# Antibody Fv variants against Streptococcus acyl carrier protein

The target was acyl carrier protein from Streptococcus.

Target sequence: MKDIEKYIKKQIYEISSIKISDHDYNKNLQDMGLDSMQFISLIVSLEEKYNFEFEDDMLVFSKMSSVNSIVKNIIKMKDVSR

Starting Fv, with heavy (HC) and light (LC) chains each numbered sequentially: VH: QVQLQESGPGLVKPSETLSLTCTVSGFSIRNYNMHWVRQAPGKGLEWLGVILHFGLTFYNTPFTSRLTISVDTSKNQFSLKLSSVTAADTAVYYCARLDPKEETHWGQGTLVTVSS VL: EIVLTQSPDFQSVTPKEKVTITCRASQSVYSFLHWYQQKPDQSPKLLIKHASTLVSGIPSRFSGSGSGTDFTLTINSLEAEDAATYYCQQSASVPLTFGQGTKLEIK

Computed backbone of the complex, before any changes:
């Protein structure tokens, strides 16, 4: 969803000063300069915004390495929680 | 000026709880992730854990059952408690702000000796 | 957990010579590798952040290079005051980890 994507890009910028363009949607966020603590901060902000909790194994880049993958995981979690 | 200062007992008996406080001035700890690092005499640096600015904690694997990091934002302080200590926990303990976007800051360190 | 292995463990060096210290990570840390200097009875002091960025106030004889798994700290023209222990540290993954340290002494 475009609203989810917009919020993620805003949060990444606030946390890390990294600007995400449309061309960066599938890029690896660690390659773009997002470190472990910044990634965790992003995930927590998404949990608060969308009122769910990611599982501990989702708190690693291997599952959510890009804006696209984070969007897909949020959509999946909203479908499960209804 | 940013300053971090560790305080607490320098001597702790085996099996007891080591308790330290880091007092911070020059910034509000509610805005930063705060870390504990230790160094046994003559040894390297060992990361113990972090409390994130929103309260979530992460501990290094050997310490997950014994370590608690907590914060008191009204006093601009954060604390370390390490339970069930042994002689292996004798070290200089540092509090630190390790934010990669900004300058790093370390306390001067405090030696804690675990001995009967 | 990401293991950082430094080389050498110890080096005795002549002033004015070039010194190279390496840090190898057990898996990619991208550019999230930092270098610290620690003198006896002092807190660690950050020299290089993000593999190659010199921290403000650190002498330009210090430089860092590398990405991924292989990193190098270089001291170009060693000074007597550079006698210390040097540590690499990664922030790519929790838990944060340090290398075992490299002690430099002056001949």
């Amino acid at each position: 969803m475009k609203d989810i994507e917009k919020y993620i890009k805003k949060q990444i910028y606030e946390i890390s000063s990294i600007k995400i363009s449309d061309h960066d949607y599938n890029k690896n966020l660690q390659d773009m300069g997002l470190d472990s603590m910044q990634f965790i901060s992003l995930i927590v902000s998404l949990e608060e915004k969308y009122n769910f909790e990611f599982e501990d194994d989702m708190l690693v880049f291997s599952k959510m390495s890009s804006v696209n993958s984070i969007v897909k995981n949020i959509i999946k979690m909203k479908d499960v929680s209804r | 000026q940013v300053q971090l200062q560790e305080s607490g007992p320098g001597l702790v008996k085996p099996s007891e709880t080591l308790s330290l406080t880091c007092t911070v001035s020059g910034f509000s700890i509610r805005n930063y992730n705060m870390h504990w690092v230790r160094q046994a005499p003559g040894k390297g640096l060992e990361w113990l854990g972090v409390i994130l600015h929103f309260g979530l904690t992460f501990y290094n694997t050997p310490f997950t059952s014994r370590l608690t990091i907590s914060v008191d934002t009204s006093k601009n302080q954060f604390s370390l408690k390490l339970s069930s200590v042994t002689a292996a926990d004798t070290a200089v303990y540092y509090c630190a702000r390790l934010d990669p976007k900004e300058e790093t800051h370390w306390g001067q360190g405090t030696l804690v000796t675990v001995s009967s | 957990e990401i293991v950082l292995t430094q080389s050498p463990d110890f080096q005795s060096v002549t002033p004015k010579e070039k010194v190279t210290i390496t840090c190898r990570a057990s898996q990619s840390v991208y550019s999230f590798l930092h270098w610290y200097q620690q003198k006896p009875d002092q807190s660690p002091k950050l020299l290089i952040k993000h593999a190659s960025t010199l921290v403000s106030g650190i002498p330009s004889r210090f430089s860092g290079s590398g990405s991924g798994t292989d990193f190098t700290l270089t001291i170009n023209s060693l000074e007597a005051e550079d006698a210390a222990t040097y540590y690499c540290q990664q922030s790519a993954s929790v838990p944060l980890t340090f290398g075992q340290g490299t002690k430099l002494e002056i001949k």

Every structure and every effect on binding described here came from computation, not experiment.

## Isoleucine in place of HC Pro100

With isoleucine in place of HC Pro100, in CDR-H3, the variant was predicted to bind more weakly than the starting design. Proline had only grazed target Asp35. The variant could not be placed reliably on the target, so its contacts offered no explanation, and the starting design remained the parent.

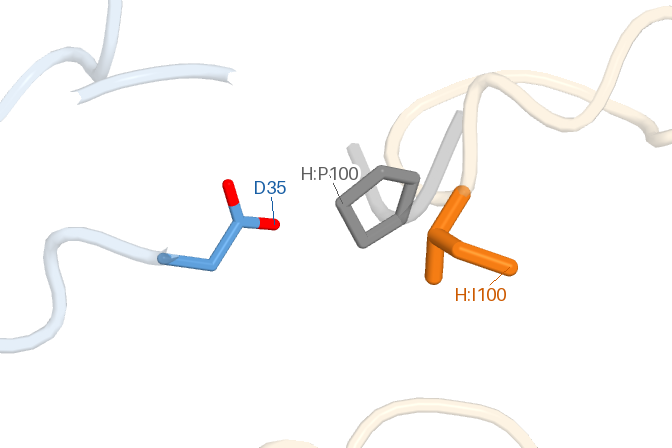
Isoleucine (new, orange) in place of HC Pro100 (old, gray), with target Asp35 (blue). In every panel, a dashed line is a polar contact in that particular model; the text counts only contacts that most of the models share.

## Proline, isoleucine and serine in place of HC Asn33, HC Pro100 and LC Tyr30

Proline in place of HC Asn33, isoleucine in place of HC Pro100 and serine in place of LC Tyr30 together improved predicted binding, and this variant became the parent. In CDR-H1, asparagine had brushed target Met37, while proline brushed both Met37 and Ser41. The isoleucine found no lasting partner. In CDR-L1, serine gave up tyrosine's hydrogen bond to target Gln30 and its packing against Gln30 and Asp31.

Elsewhere, HC His35 settled against target Met37, LC Ser91 met target Asp35, and HC Phe54 moved from target Ser41 and Val44 to Glu48. This comparison could not assign the gain to any one swap.

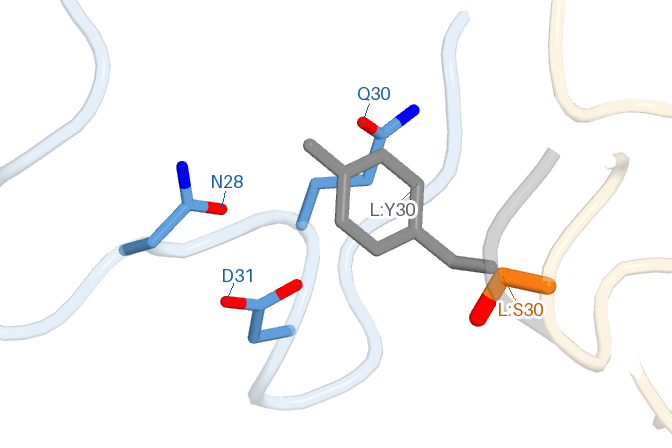
Serine in place of LC Tyr30, with target Asn28, Gln30 and Asp31.

## Alanine in place of HC Lys101

Predicted affinity fell with alanine in place of HC Lys101. This CDR-H3 lysine had hydrogen-bonded to the backbone of target Glu14 and rested against Ser16, whereas alanine only skimmed Gln38. Losing the long side chain and its amine probably outweighed a new contact between HC Phe54 and target Val44. Lysine stayed.

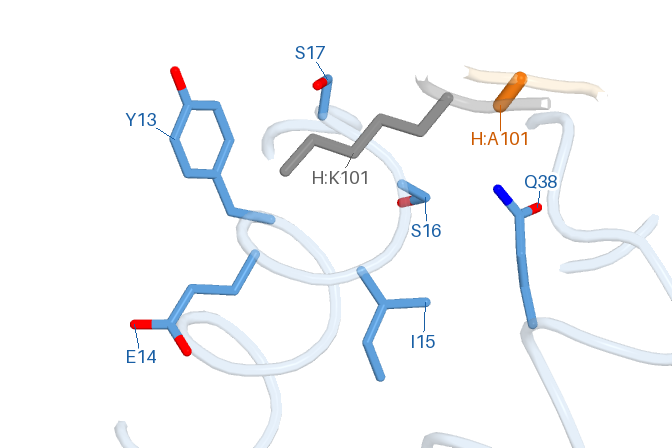
Alanine in place of HC Lys101, with target Tyr13 through Ser17 and Gln38.

## Glycine, leucine and glutamine in place of HC Lys101, LC Phe32 and LC Ala92

A variant with glycine in place of HC Lys101, leucine in place of LC Phe32 and glutamine in place of LC Ala92 came out far behind in the prediction and was dropped. In the parent, LC Phe32 in CDR-L1 lay across target Gln30, Gly33, Leu34 and Asp35, while LC Ala92 in CDR-L3 lightly touched target Gln30 and Ser36. No dependable arrangement emerged for the variant. Removing both the aromatic ring and lysine's hydrogen bond may have been costly, but the three effects could not be separated.

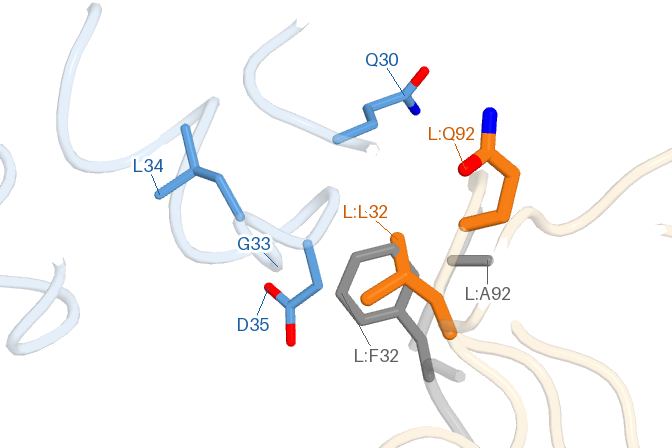
Leucine in place of LC Phe32 and glutamine in place of LC Ala92, with target Gln30, Gly33, Leu34 and Asp35.

## Tyrosine in place of LC Ser30

Restoring tyrosine in place of LC Ser30 left predicted binding essentially unchanged, so serine was kept. Unlike serine, tyrosine leaned on target Gln30, and HC His53 gained a hydrogen bond to target Glu48. These contacts brought no clear benefit, which suggested that removing tyrosine had not driven the earlier gain.

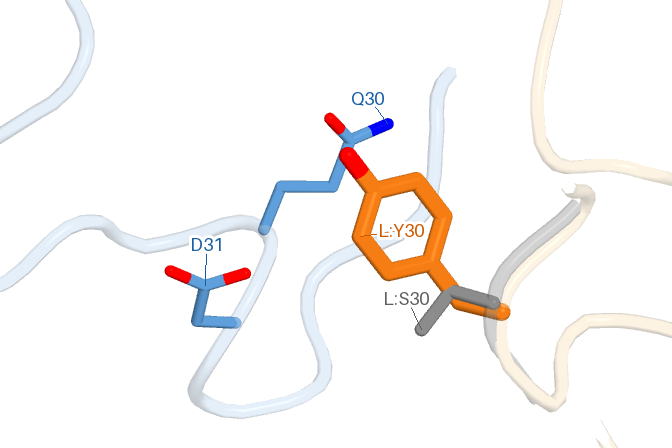
Tyrosine in place of LC Ser30, with target Gln30 and Asp31.

## Phenylalanine in place of HC Lys101

With phenylalanine in place of HC Lys101, the Fv was expected to be a weaker binder, and the swap was rejected. The ring lay against target Ile15, Ser16 and Ser17 but could not donate lysine's hydrogen bond to the Glu14 backbone. Taken with the alanine result, this suggested that the polar, charged tip mattered more than bulk.

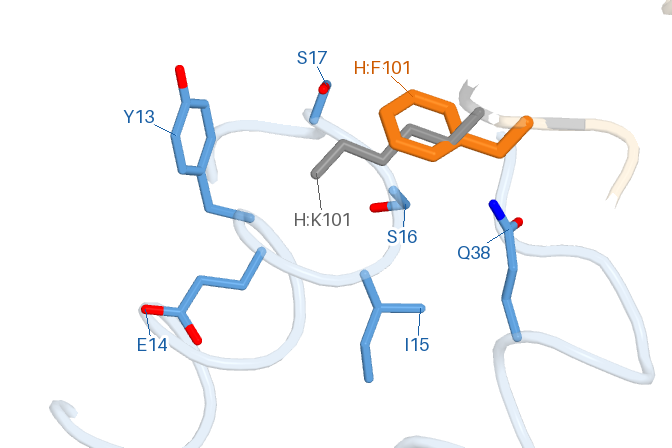
Phenylalanine in place of HC Lys101, with target Tyr13 through Ser17 and Gln38.

## Aspartate in place of HC Leu52

Predicted affinity fell sharply with aspartate in place of HC Leu52, in CDR-H2. Leucine had made a hydrophobic contact with target Ile40, and the variant had no trustworthy placement. A carboxylate is costly to strip of water and was probably a poor match for this nonpolar patch. Leucine was retained.

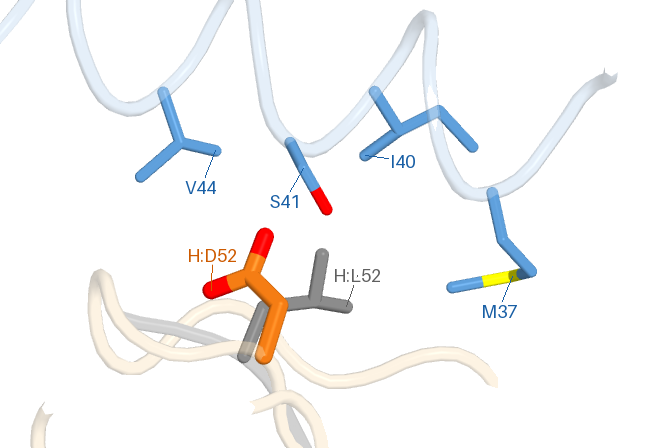
Aspartate in place of HC Leu52, overlaid on the parent's pose, with target Met37, Ile40, Ser41 and Val44.

## Methionine in place of HC His35

Methionine in place of HC His35, in CDR-H1, reduced predicted binding and was not kept. Histidine had pressed against target Met37, whereas the new side chain held no stable contact. HC Leu98 reached target Met37 instead and HC Ile100 met target Ile15 and Gln38, but HC Lys101 lost its packing against target Ser16. The rearrangement apparently did not make up for the original fit.

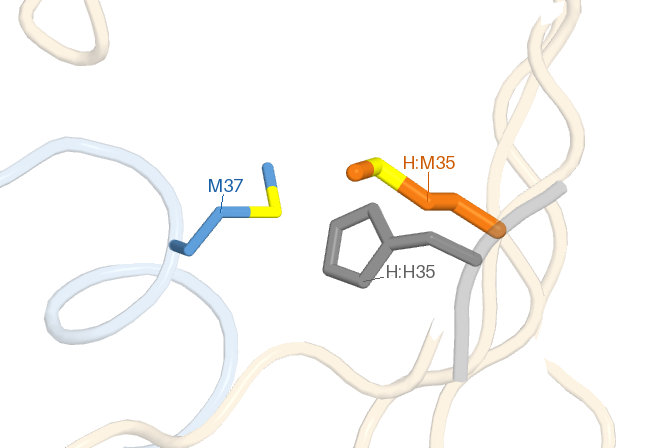
Methionine in place of HC His35, with target Met37.

## Tryptophan, lysine and tyrosine in place of HC His53, HC Phe54 and LC Phe32

Carrying tryptophan in place of HC His53, lysine in place of HC Phe54 and tyrosine in place of LC Phe32, this variant was predicted to bind far more weakly. In the parent's CDR-H2, His53 had contacted target Val44 and Phe54 target Glu48, while LC Phe32 covered target Gln30 and the Gly33 to Asp35 loop. The modelled complex was too uncertain to show which swap did the damage, and none was carried forward.

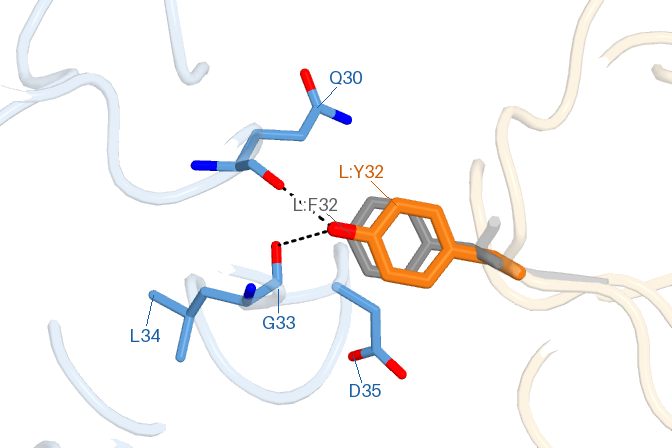
Tyrosine in place of LC Phe32, with target Gln30, Gly33, Leu34 and Asp35.

## Threonine in place of HC Ile100

Predicted affinity rose with threonine in place of HC Ile100, giving a new parent. Isoleucine had made no consistent contact, and threonine only just reached target Asp35. A smaller, polar side chain may have been more comfortable beside that carboxylate, although so light a contact did not fully explain the gain.

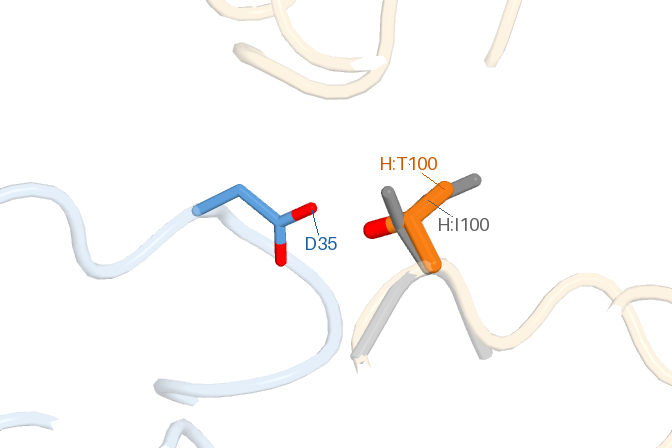
Threonine in place of HC Ile100, with target Asp35.

## Histidine in place of LC Ser91

Histidine in place of LC Ser91, in CDR-L3, came out behind in the prediction, and serine stayed. Both residues packed against and hydrogen-bonded to target Asp35, and both made backbone hydrogen bonds with target Ser36. The variant even added hydrogen bonds from HC Thr100 to target Asp35 and Gln38, and a contact between HC Phe54 and target Val44. The contacts did not account for the loss.

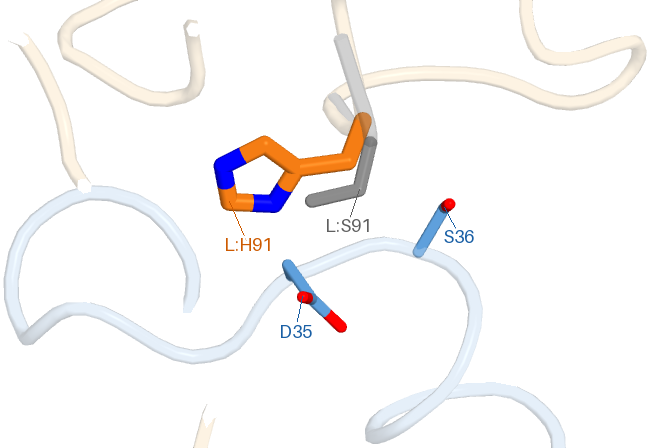
Histidine in place of LC Ser91, with target Asp35 and Ser36.

## Threonine in place of HC Phe54

The variant with threonine in place of HC Phe54 was predicted to bind more tightly and became the parent. Phenylalanine had rested on target Glu48, while threonine fitted against both Val44 and Glu48. HC His53 also gained a hydrogen bond to target Glu48, and HC Leu56 and HC Phe58 both reached target Leu59. The smaller side chain probably let CDR-H2 sit more snugly along the target helix.

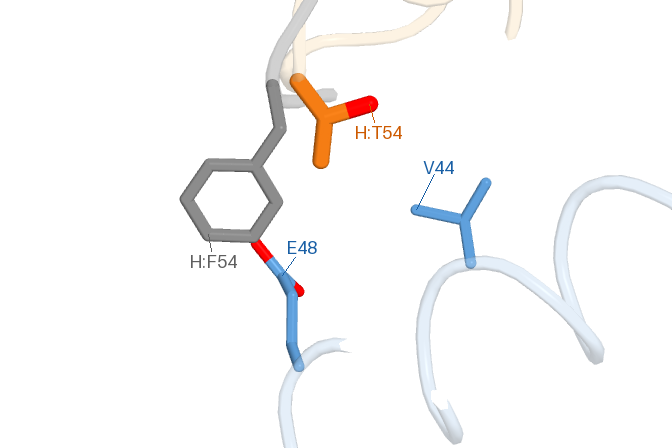
Threonine in place of HC Phe54, with target Val44 and Glu48.

## Isoleucine in place of HC Phe58

Isoleucine in place of HC Phe58 came out about level in the prediction, so the parent stood. At this CDR-H2 position, isoleucine kept the contact with target Ile40 but lost the one with Leu59. Hydrophobic cover for Ile40 appeared to be enough, with or without a ring.

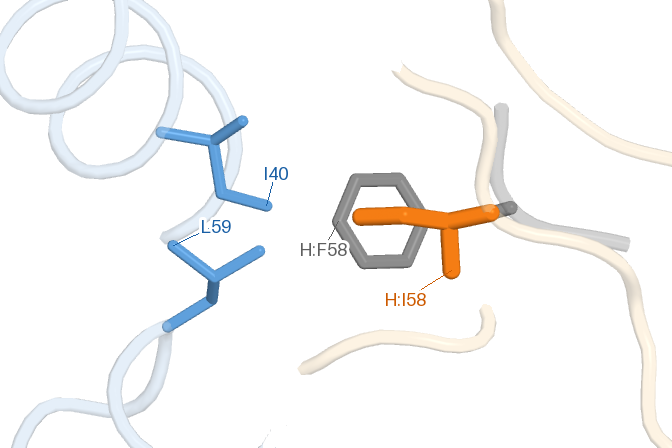
Isoleucine in place of HC Phe58, with target Ile40 and Leu59.

## Glutamine in place of LC Ser91

Predicted binding was about the same with glutamine in place of LC Ser91, and the swap was not adopted. Glutamine lost serine's hydrogen bond and packing with target Asp35 but preserved the backbone hydrogen bonds with target Ser36. The Asp35 contacts thus seemed dispensable, although histidine had shown that keeping the backbone bonds did not make every side chain acceptable.

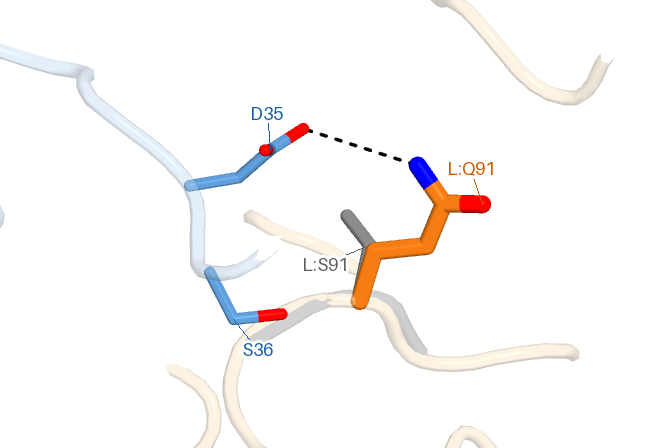
Glutamine in place of LC Ser91, with target Asp35 and Ser36.

## Serine in place of HC Pro33

Serine in place of HC Pro33 greatly reduced predicted binding, so proline remained. In this parent, proline sat against target Met37, whereas serine merely grazed Met37 and Ser41. CDR-H2 loosened too: HC His53 lost its hydrogen bond to target Glu48, HC Thr54 its packing there, and HC Leu56 its contact with target Leu59. Proline's rigid, nonpolar ring probably both suited Met37 and helped position the neighboring loop.

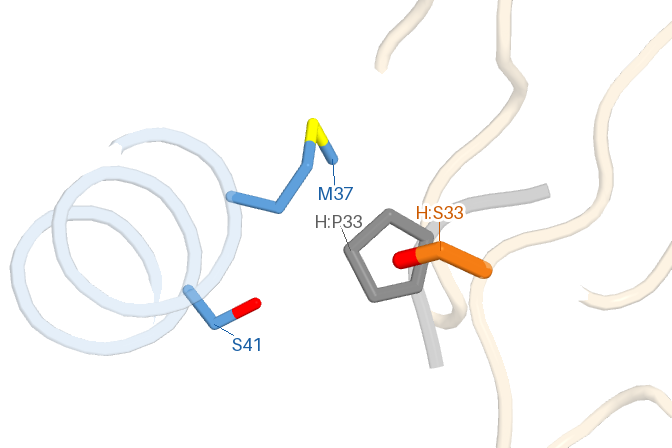
Serine in place of HC Pro33, with target Met37 and Ser41.

## Arginine, methionine and tyrosine in place of HC His53, HC Phe58 and LC Ser91

With arginine in place of HC His53, methionine in place of HC Phe58 and tyrosine in place of LC Ser91, the variant was expected to be a much weaker binder and was set aside. The parent's histidine had bonded to target Glu48, its phenylalanine had covered target Ile40 and Leu59, and its serine had held target Asp35 and Ser36. The variant's position was unresolved. Crowding by a ring at LC position 91 would fit the histidine result there, but no swap was isolated.

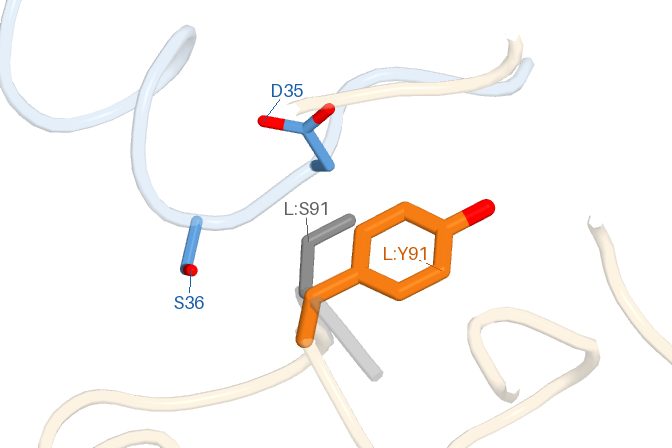
Tyrosine in place of LC Ser91, with target Asp35 and Ser36.

## Glycine in place of HC Met34

Glycine in place of HC Met34, in CDR-H1, left predicted affinity about where it was. Neither residue made sustained contact with the target, consistent with the lack of change. Methionine was kept.

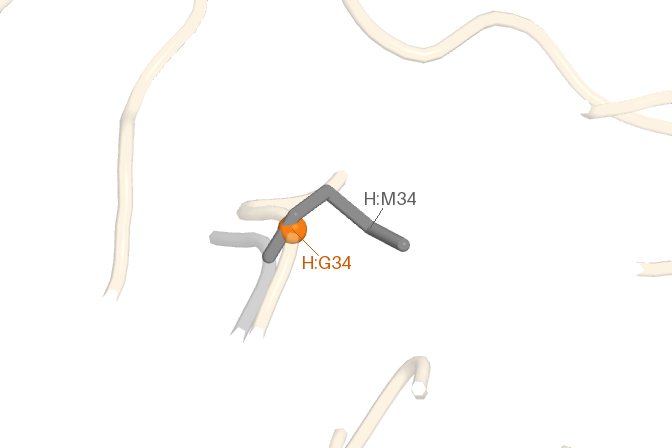
Glycine in place of HC Met34, with no target residue near enough to draw.

## The resulting Fv and what the target wanted

The best design carried proline in place of HC Asn33, threonine in place of both HC Phe54 and HC Pro100, and serine in place of LC Tyr30. It was predicted to bind far more tightly than the starting Fv, with a confidently modelled interface.

Final sequence: VH: QVQLQESGPGLVKPSETLSLTCTVSGFSIRNYPMHWVRQAPGKGLEWLGVILHTGLTFYNTPFTSRLTISVDTSKNQFSLKLSSVTAADTAVYYCARLDTKEETHWGQGTLVTVSS VL: EIVLTQSPDFQSVTPKEKVTITCRASQSVSSFLHWYQQKPDQSPKLLIKHASTLVSGIPSRFSGSGSGTDFTLTINSLEAEDAATYYCQQSASVPLTFGQGTKLEIK

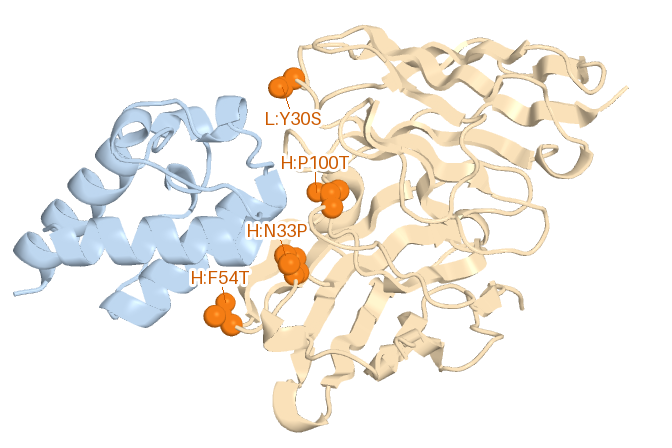
The final complex, with the target pale blue, the Fv pale orange and side chains that differ from the start as orange spheres.

The predictions favored close, largely nonpolar packing along the target helix bearing Met37, Ile40 and Val44. HC Pro33, His35 and Val50 surrounded target Met37, and HC Leu52 covered target Ile40 and Val44. At HC position 58, either phenylalanine or isoleucine served. Compact threonine was preferred to phenylalanine at HC position 54, with HC His53 bonding to target Glu48 and HC Leu56 meeting target Leu59.

Around this core, they favored lysine at HC position 101 to reach the target Glu14 backbone, and small, polar threonine at HC position 100. LC Phe32 covered the target's Gly33 to Asp35 loop, though it was never varied alone. Serine or glutamine suited LC position 91, whose backbone bonded to target Ser36.

The changes to avoid, as predicted, were above all a negative charge at HC position 52 and serine at HC position 33, followed by methionine at HC position 35, a nonpolar replacement for HC Lys101, isoleucine at HC position 100 and histidine at LC position 91.